The target is an iron-dependent repressor from Halanaeroarchaeum, and the sequence used here may be just one domain of the protein. The site is a stretch of helices and loops where a cluster of phenylalanines and leucines lies beside serines, glutamates and a histidine.

Target sequence: MTSREQRSTRTLPNRNAGNYLRTILTESESRSTEIRPGRLSDVLGVTPPSVSQMLEKLEDTGYANHKPYGGITLTDKGEQIARHLQWRTCVFEAFFSSHFDVELTDTQSYRASFELPDSLLVSMSECLDMPCRHECDDRVWPGDCPDCDGVTA

The starting design is a 90-residue minibinder: SEHIREQMRSMLEVVRRYNSSGDEEEKRRLFEEIRRLLDELARDLEELEPESERERAMRRVFKSLREQFESLSPEETAAALRAILELFLQ

The two are predicted to dock like this:
Amino acid sequence: MTSREQRSTRTLPNRNAGNYLRTILTESESRSTEIRPGRLSDVLGVTPPSVSQMLEKLEDTGYANHKPYGGITLTDKGEQIARHLQWRTCVFEAFFSSHFDVELTDTQSYRASFELPDSLLVSMSECLDMPCRHECDDRVWPGDCPDCDGVTA
Amino acid sequence: SEHIREQMRSMLEVVRRYNSSGDEEEKRRLFEEIRRLLDELARDLEELEPESERERAMRRVFKSLREQFESLSPEETAAALRAILELFLQ
Repeated sequence: MTSREQRSTRTLPNRNAGNYLRTILTESESRSTEIRPGRLSDVLGVTPPSVSQMLEKLEDTGYANHKPYGGITLTDKGEQIARHLQWRTCVFEAFFSSHFDVELTDTQSYRASFELPDSLLVSMSECLDMPCRHECDDRVWPGDCPDCDGVTA
Repeated sequence: SEHIREQMRSMLEVVRRYNSSGDEEEKRRLFEEIRRLLDELARDLEELEPESERERAMRRVFKSLREQFESLSPEETAAALRAILELFLQ
């Protein structure tokens, strides 16, 4: 069933879970391989037990799969959410770096953008020469803008 | 301008009180104050002659939030304002 999106961020996982999904996506695409839990621990700066606990939750909620002794992959649902969260992060970061004398880390941009409605981020993106997500039938989801340049960077 | 920064500081204080309140009547009063402050800030930004891209960006953001006020819940509005104001006031 189509997830009629949601102009609200409230259908998203919590902020910490979303950051894992976003990280799995970007690391997978940059490395062109499945990501292992140890890489997540390194990139996110968290302990291996924390990674194991979150992966279990992501599997339980249908966002990711983790093979014993293997890699981590996103489900279609997980990938769509991760791409959306990455787009939000990139729009926010580009908007503030372009207009303000404040450099934001990726983590700061993600955390701040998480609190914003999609419509505000769309408005911010209109001040930039960034690809926007597709807006077919007023939908933001699913996956209509997986090729946003900010996602591949 | 220092006037705009003072308005943003005032709004952030009210937003933080809103977020920390457990009393529904207090939250309702605080949210009405947030509405008034947002209206004032957006109007003052529209009347400014922008001197920088920063001022133009602030005008765009607060105009957009003002326009979306009726479609966002009070909780969504307060969360967005807190995030934005904390960054603008860094």

The binder meets the target mainly through its third and fourth helices. Helix 3 runs from the target's His99 and Phe100 past Leu120 and Ser119, while helix 4 lies against the target's Phe92, Phe96, Glu115 and Leu116. All the structures and outcomes here are model predictions, and none comes from an experiment.

Each mutant is compared with the parent sequence, meaning the best design so far. Mutations always refer to the binder.

## Mutant 1: Q68D

The binder's Gln68, on helix 3, rests against the target's Ser119 and hydrogen-bonds to it. Shortening it to aspartate is favored by the calculation.

Asp68 keeps the hydrogen bond, though it no longer lies as closely against the serine. A carboxylate is a good acceptor for a hydroxyl, and a shorter side chain has less freedom to lose on binding, so it may make the same bond more cheaply. Q68D joins the parent sequence.

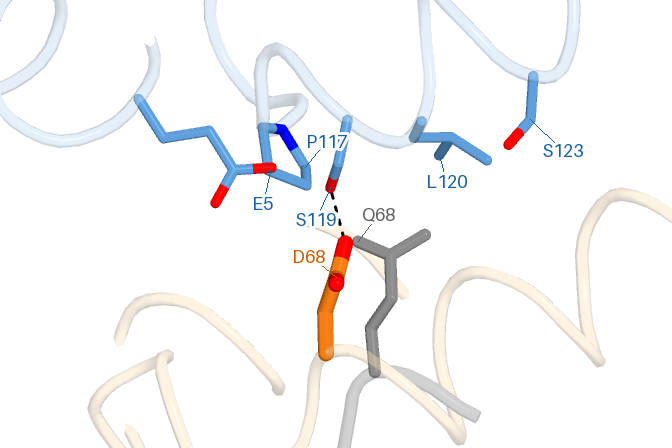
Q68D near the target's Pro117, Ser119 and Leu120, with the old side chain in gray, the new one in orange and target residues in blue. Here and below, any dashes link polar atoms that lie close in one sampled model; the description keeps to bonds found in a majority of the models.

## Mutant 2: L87W

Near the end of helix 4, the binder's Leu87 sits against the target's Phe92 and Phe96. With tryptophan in its place, the design ranks far worse.

The model cannot place this mutant on the target with confidence, so there are no new contacts to read. Tryptophan might seem a natural partner for phenylalanines, but its double ring is probably too large for the space. Leucine stays.

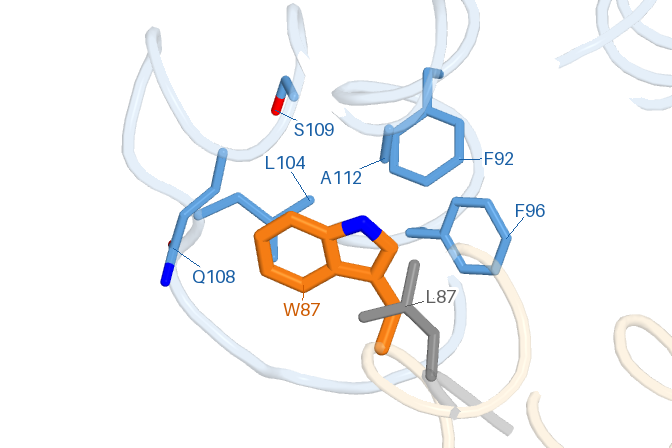
L87W with the target's Phe92, Phe96, Leu104 and Ala112.

## Mutant 3: A57G

The binder's Ala57, on helix 3, touches the target's Phe95, His99 and Phe100. Removing its methyl group gives a design that ranks better.

Gly57 only grazes Phe95 and His99. Elsewhere, the binder's Arg60 comes to rest on Phe95, and its Ser64 loses a hydrogen bond to the target's Ser123. Glycine usually costs a helix some stability, so the gain may come from letting helix 3 settle differently against the rings. A57G is carried forward alongside Q68D.

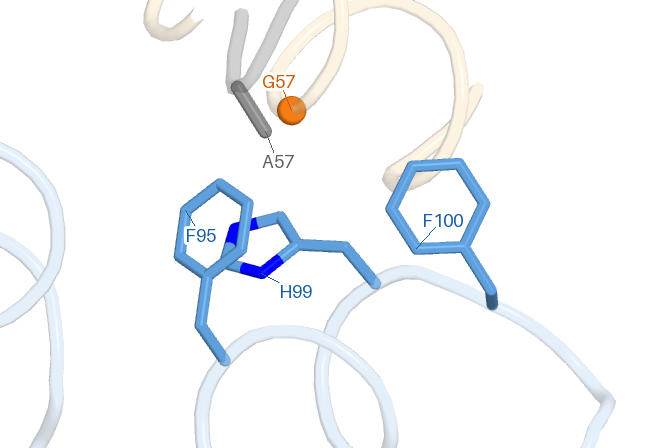
A57G beside the target's Phe95, His99 and Phe100.

## Mutant 4: E53Q

At the start of helix 3, the binder's Glu53 leans on the target's His99. Glutamine, which has a similar shape but no charge, leaves the ranking about the same.

Gln53 leans on His99 too, which suggests that the negative charge contributes little here. The parent sequence keeps glutamate.

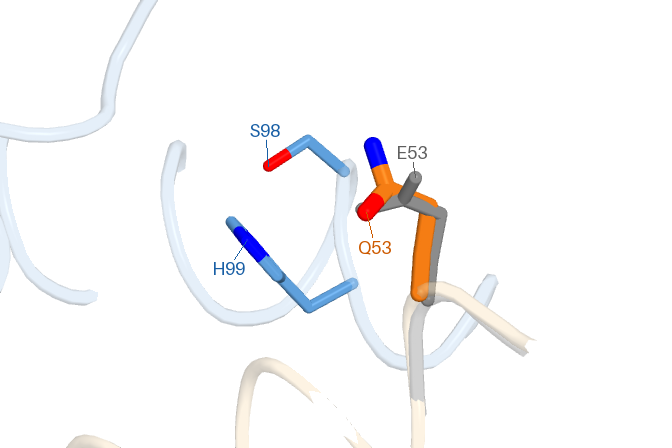
E53Q next to the target's Ser98 and His99.

## Mutant 5: L65F and F88E

Here both contact helices change. On helix 3, Leu65 touches the target's Pro117 and Leu120, and on helix 4, Phe88 touches the target's Phe96 and Phe100. The pair of mutations is strongly disfavored by the calculation.

No reliable binding arrangement emerges. Phenylalanine could crowd position 65, and glutamate at 88 would put a charge against nonpolar rings. Either could be responsible, and this mutant cannot separate them. Both are dropped.

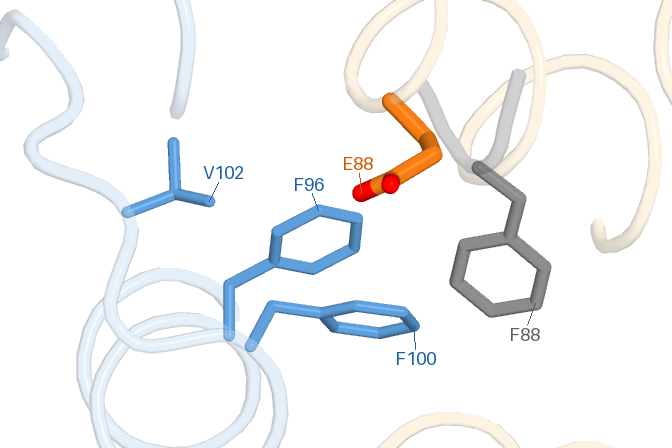
F88E with the target's Phe96, Phe100 and Val102.

## Mutant 6: R54A

The binder's Arg54, on helix 3, contacts the target's Phe100, and its backbone hydrogen-bonds to the backbone of the target's His99. Trimming it to alanine makes no appreciable difference to the ranking.

Ala54 preserves both interactions. A bond between backbones needs no particular side chain, and the Phe100 contact apparently needs little of arginine's length. The mutation is not kept.

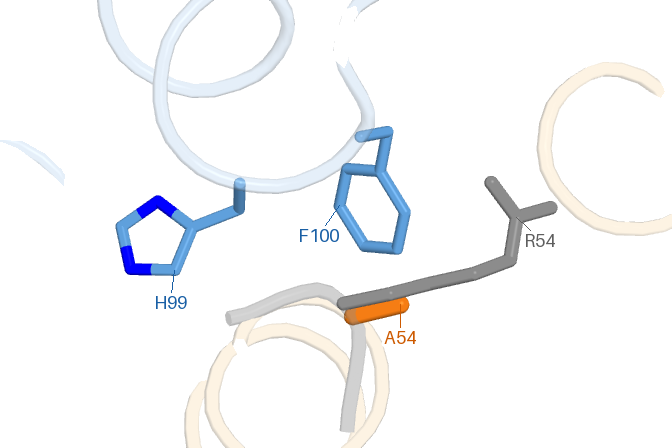
R54A beside the target's His99 and Phe100.

## Mutant 7: A80I

On helix 4, the binder's Ala80 just brushes the target's Glu115, Leu116 and Pro117. Enlarging it to isoleucine makes the design rank much worse.

Ile80 does make firmer contact with Leu116. However, the binder's Leu72 leaves Pro117, and its Arg60 loses both the Phe95 contact and a hydrogen bond to the backbone of the target's Ser123. The branched side chain probably acts as a wedge, showing that a light contact need not mean there is room to fill. Alanine remains.

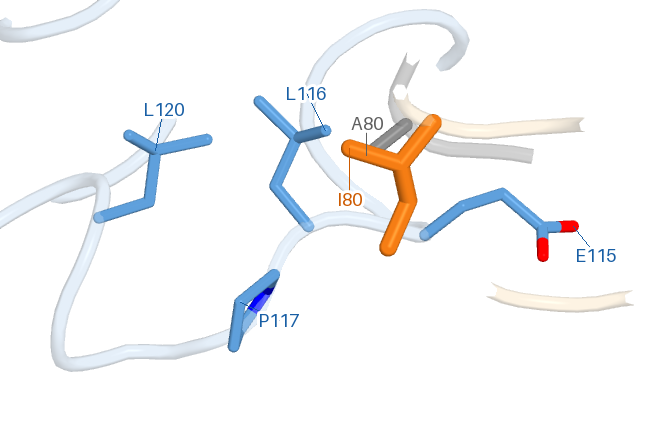
A80I with the target's Glu115, Leu116, Pro117 and Leu120.

## Mutant 8: F88Y

This mutation adds a hydroxyl to the binder's Phe88, the ring that lies against the target's Phe96 and Phe100. The calculation disfavors it.

Tyr88 holds on to Phe100 but loses Phe96. Helix 3 suffers as well, with Glu53, Met58 and Arg60 parting from the target's His99, Phe100 and Phe95, respectively. The likely trouble is that this nonpolar patch accommodates a polar group poorly. The parent sequence retains phenylalanine.

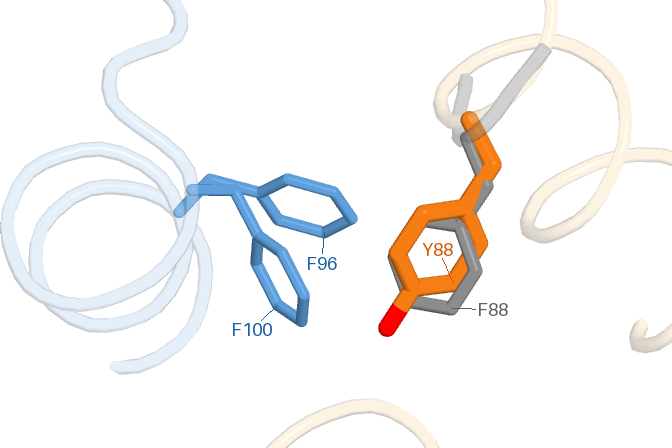
F88Y against the target's Phe96 and Phe100.

## Mutant 9: E76H

The binder's Glu76 lies early in helix 4 and has no consistent contact with the target. Changed to histidine, it yields a design that ranks far worse.

His76 makes only glancing contact with the target's Glu115, yet the contacts along helix 3 rearrange. The binder's Arg60 gains a salt bridge to Glu126, Val61 meets Met124, and Ser64 meets Leu120. Meanwhile, Arg54 loses its backbone bond to His99, and Arg60 lets go of Phe95 and the Ser123 backbone. This mix of gains and losses does not explain so large a drop. Glutamate stays.

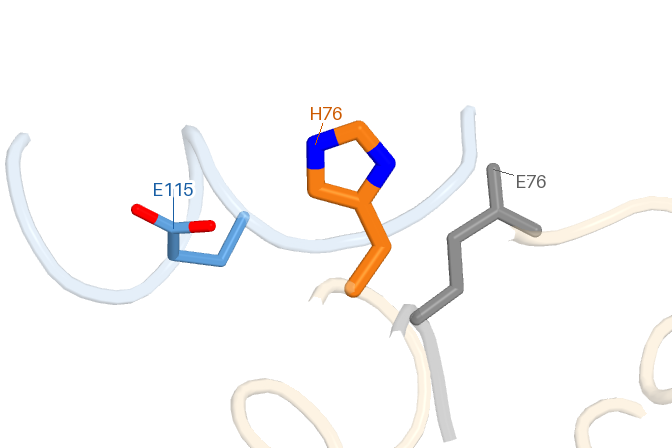
E76H near the target's Glu115.

## Mutant 10: E53S

The binder's Glu53, which rests on the target's His99, now becomes serine. The calculation is essentially indifferent.

Ser53 still reaches His99. Together with the glutamine result, this suggests that neither charge nor length matters much at this position. The parent sequence is unchanged.

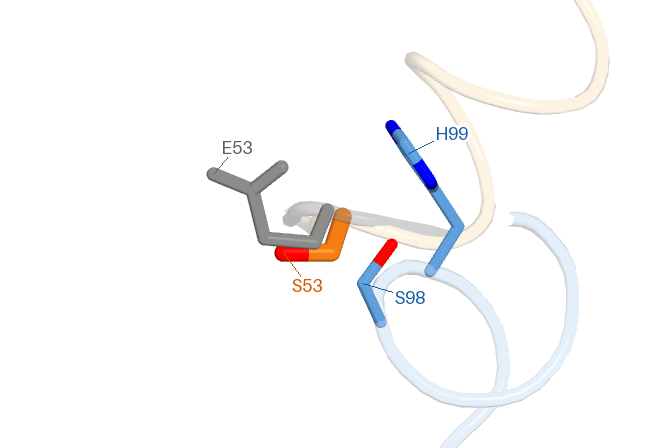
E53S next to the target's Ser98 and His99.

## Mutant 11: R54K

Lysine replaces the binder's Arg54, which touches the target's Phe100 and bonds through its backbone to His99. The mutant ranks about level with the parent sequence.

Lys54 makes the same contacts that arginine and alanine do. The placement of the backbone seems to count for more here than the side chain, and arginine is retained.

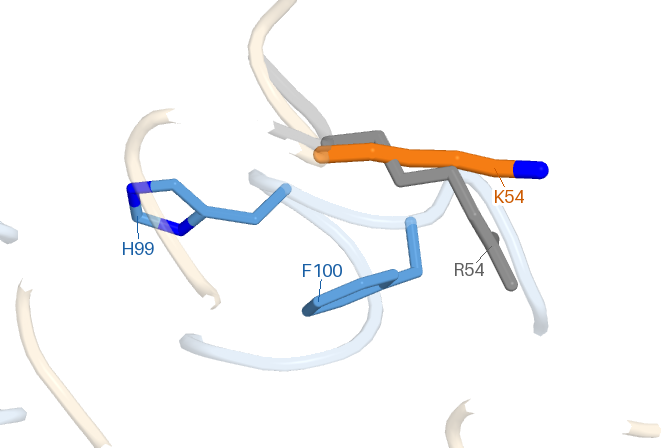
R54K beside the target's His99 and Phe100.

## Mutant 12: D68Y

The binder's Asp68 hydrogen-bonds to the target's Ser119. Tyrosine at this position is heavily disfavored.

The prediction no longer settles on a trustworthy complex. Tyrosine can form hydrogen bonds, but its hydroxyl sits at the far end of a rigid ring, probably overshooting the serine and crowding its neighbors. Across glutamine, aspartate and tyrosine, the smallest side chain does best, and Asp68 stays.

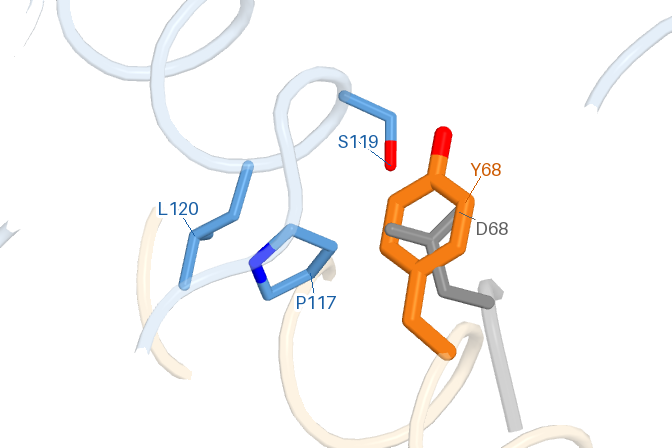
D68Y with the target's Pro117, Ser119 and Leu120.

## Mutant 13: L72M

In the loop between helices 3 and 4, the binder's Leu72 lies against the target's Pro117. Swapping in methionine neither helps nor hurts noticeably.

Met72 keeps that contact, and the binder's Ala79 comes up against the target's Glu115. Either nonpolar side chain appears able to cover the proline ring. The parent sequence keeps leucine.

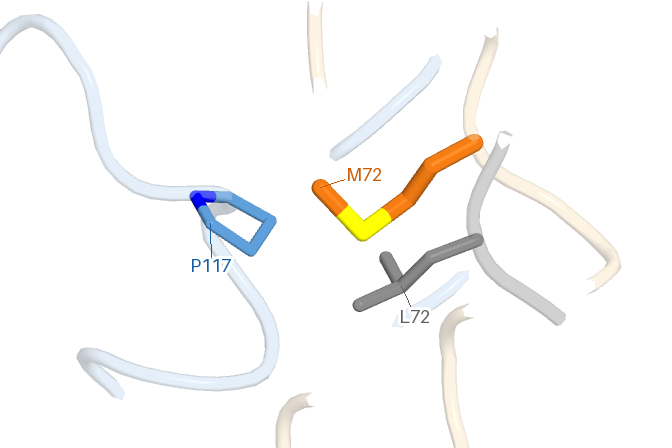
L72M against the target's Pro117.

## Mutant 14: I84E

The binder's Ile84, in the middle of helix 4, contacts the target's Leu116. With glutamate there, the design ranks far worse.

The binder docks in a different way, and Glu84 ends up against the target's Ala112. Burying a carboxylate beside leucine would strip it of water without offering a polar partner, which plausibly drives the shift. The mutation is discarded.

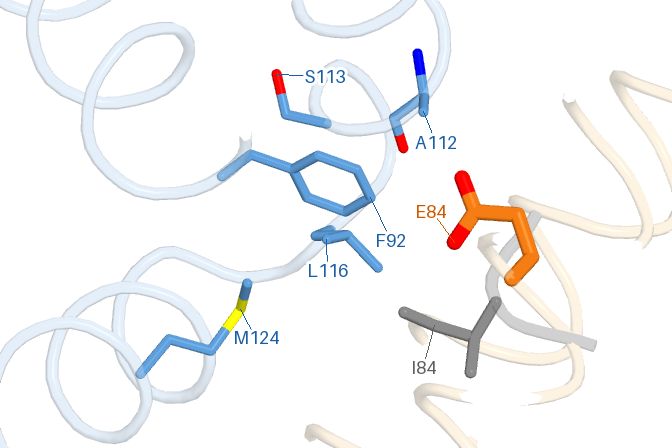
I84E with the target's Phe92, Ala112, Leu116 and Met124.

## Mutant 15: S64Q and L87P

On helix 3, the binder's Ser64 only skims the target's Ser119, Leu120 and Ser123. On helix 4, Leu87 sits against the target's Phe92 and Phe96. Changing them to glutamine and proline together is favored by the calculation.

Gln64 lies snugly against the residues that serine skimmed and hydrogen-bonds to Ser123, while Pro87 keeps both phenylalanine contacts. The binder's Arg60 gives up Phe95 and its bond to the Ser123 backbone, instead resting against Ser123 and forming a salt bridge with Glu126. Asp68 gains contact with the target's Pro117, and Arg54 loses its backbone bond to His99.

Glutamine's extra reach may fill a gap. Proline is compact and nonpolar, and its tendency to break helices may matter little so near the end of the chain. Neither mutation is tested alone, so the credit belongs to the pair, and both enter the parent sequence.

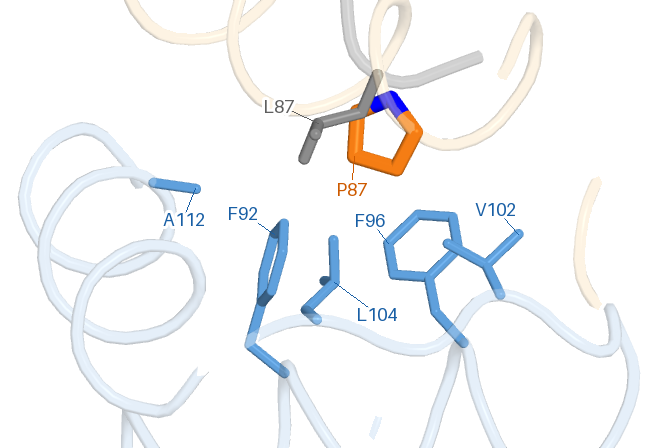
L87P with the target's Phe92, Phe96, Leu104 and Ala112.

## Mutant 16: E53S

In the updated parent sequence, the binder's Glu53 still touches the target's His99, and serine is tried again. The ranking hardly moves.

This time Ser53 hydrogen-bonds to His99, and the binder's Gln90 picks up contact with the target's Val102. A hydrogen bond at the edge of an interface may simply replace one to water, which would explain the lack of gain. Glutamate is kept.

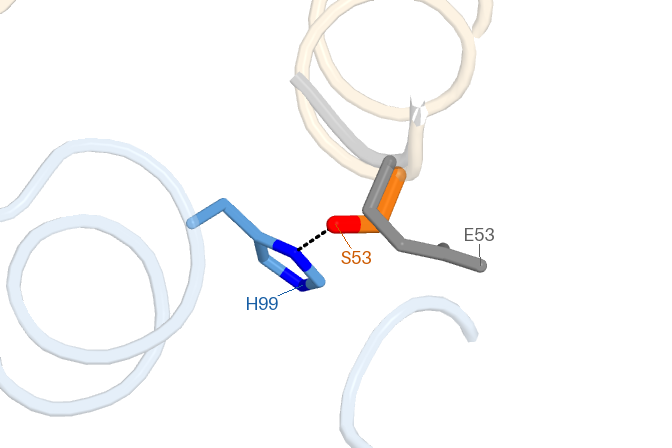
E53S beside the target's His99.

## The resulting design

The best design overall is mutant 15, carrying A57G, S64Q, Q68D and L87P. It ranks far better than the starting design, and its interface is predicted with confidence.

Final sequence: SEHIREQMRSMLEVVRRYNSSGDEEEKRRLFEEIRRLLDELARDLEELEPESERERGMRRVFKQLREDFESLSPEETAAALRAILEPFLQ

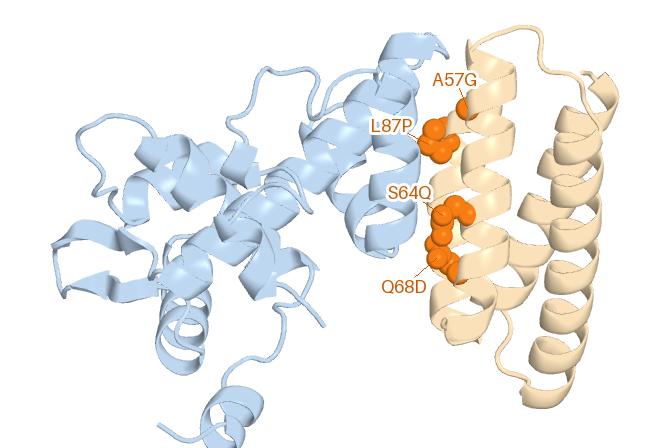
The whole final complex, with the target in pale blue, the binder in pale orange and the side chains that differ from the start as orange spheres.

## What this target wants

The predictions favor a close-fitting nonpolar core. The binder's Phe88 meets the target's Phe95, Phe96 and Phe100, and Ile84 meets Leu116 and Leu120. These look best left as they are, since a hydroxyl at 88 ranks worse and a charge at 84 far worse. The binder's Met58, Val61 and Leu65 extend this surface along helix 3, and leucine or methionine at 72 covers the target's Pro117.

Beside that core, the calculation prefers polar groups of the right length: a short aspartate at 68 for the target's Ser119 and, in combination with Pro87, a longer glutamine at 64 for Ser123. The binder's Arg60 pairs with the target's Glu126 in the final model, although it is never varied.

Where the fit appears tight, the predictions favor modest side chains: glycine at 57, alanine at 80, and leucine at 87 or proline there alongside Gln64. The bulkier Tyr68, Ile80 and Trp87 are all to be avoided, as is His76, for reasons the contacts leave unclear. Positions 53 and 54 accept every substitution tried, but none offers a predicted gain.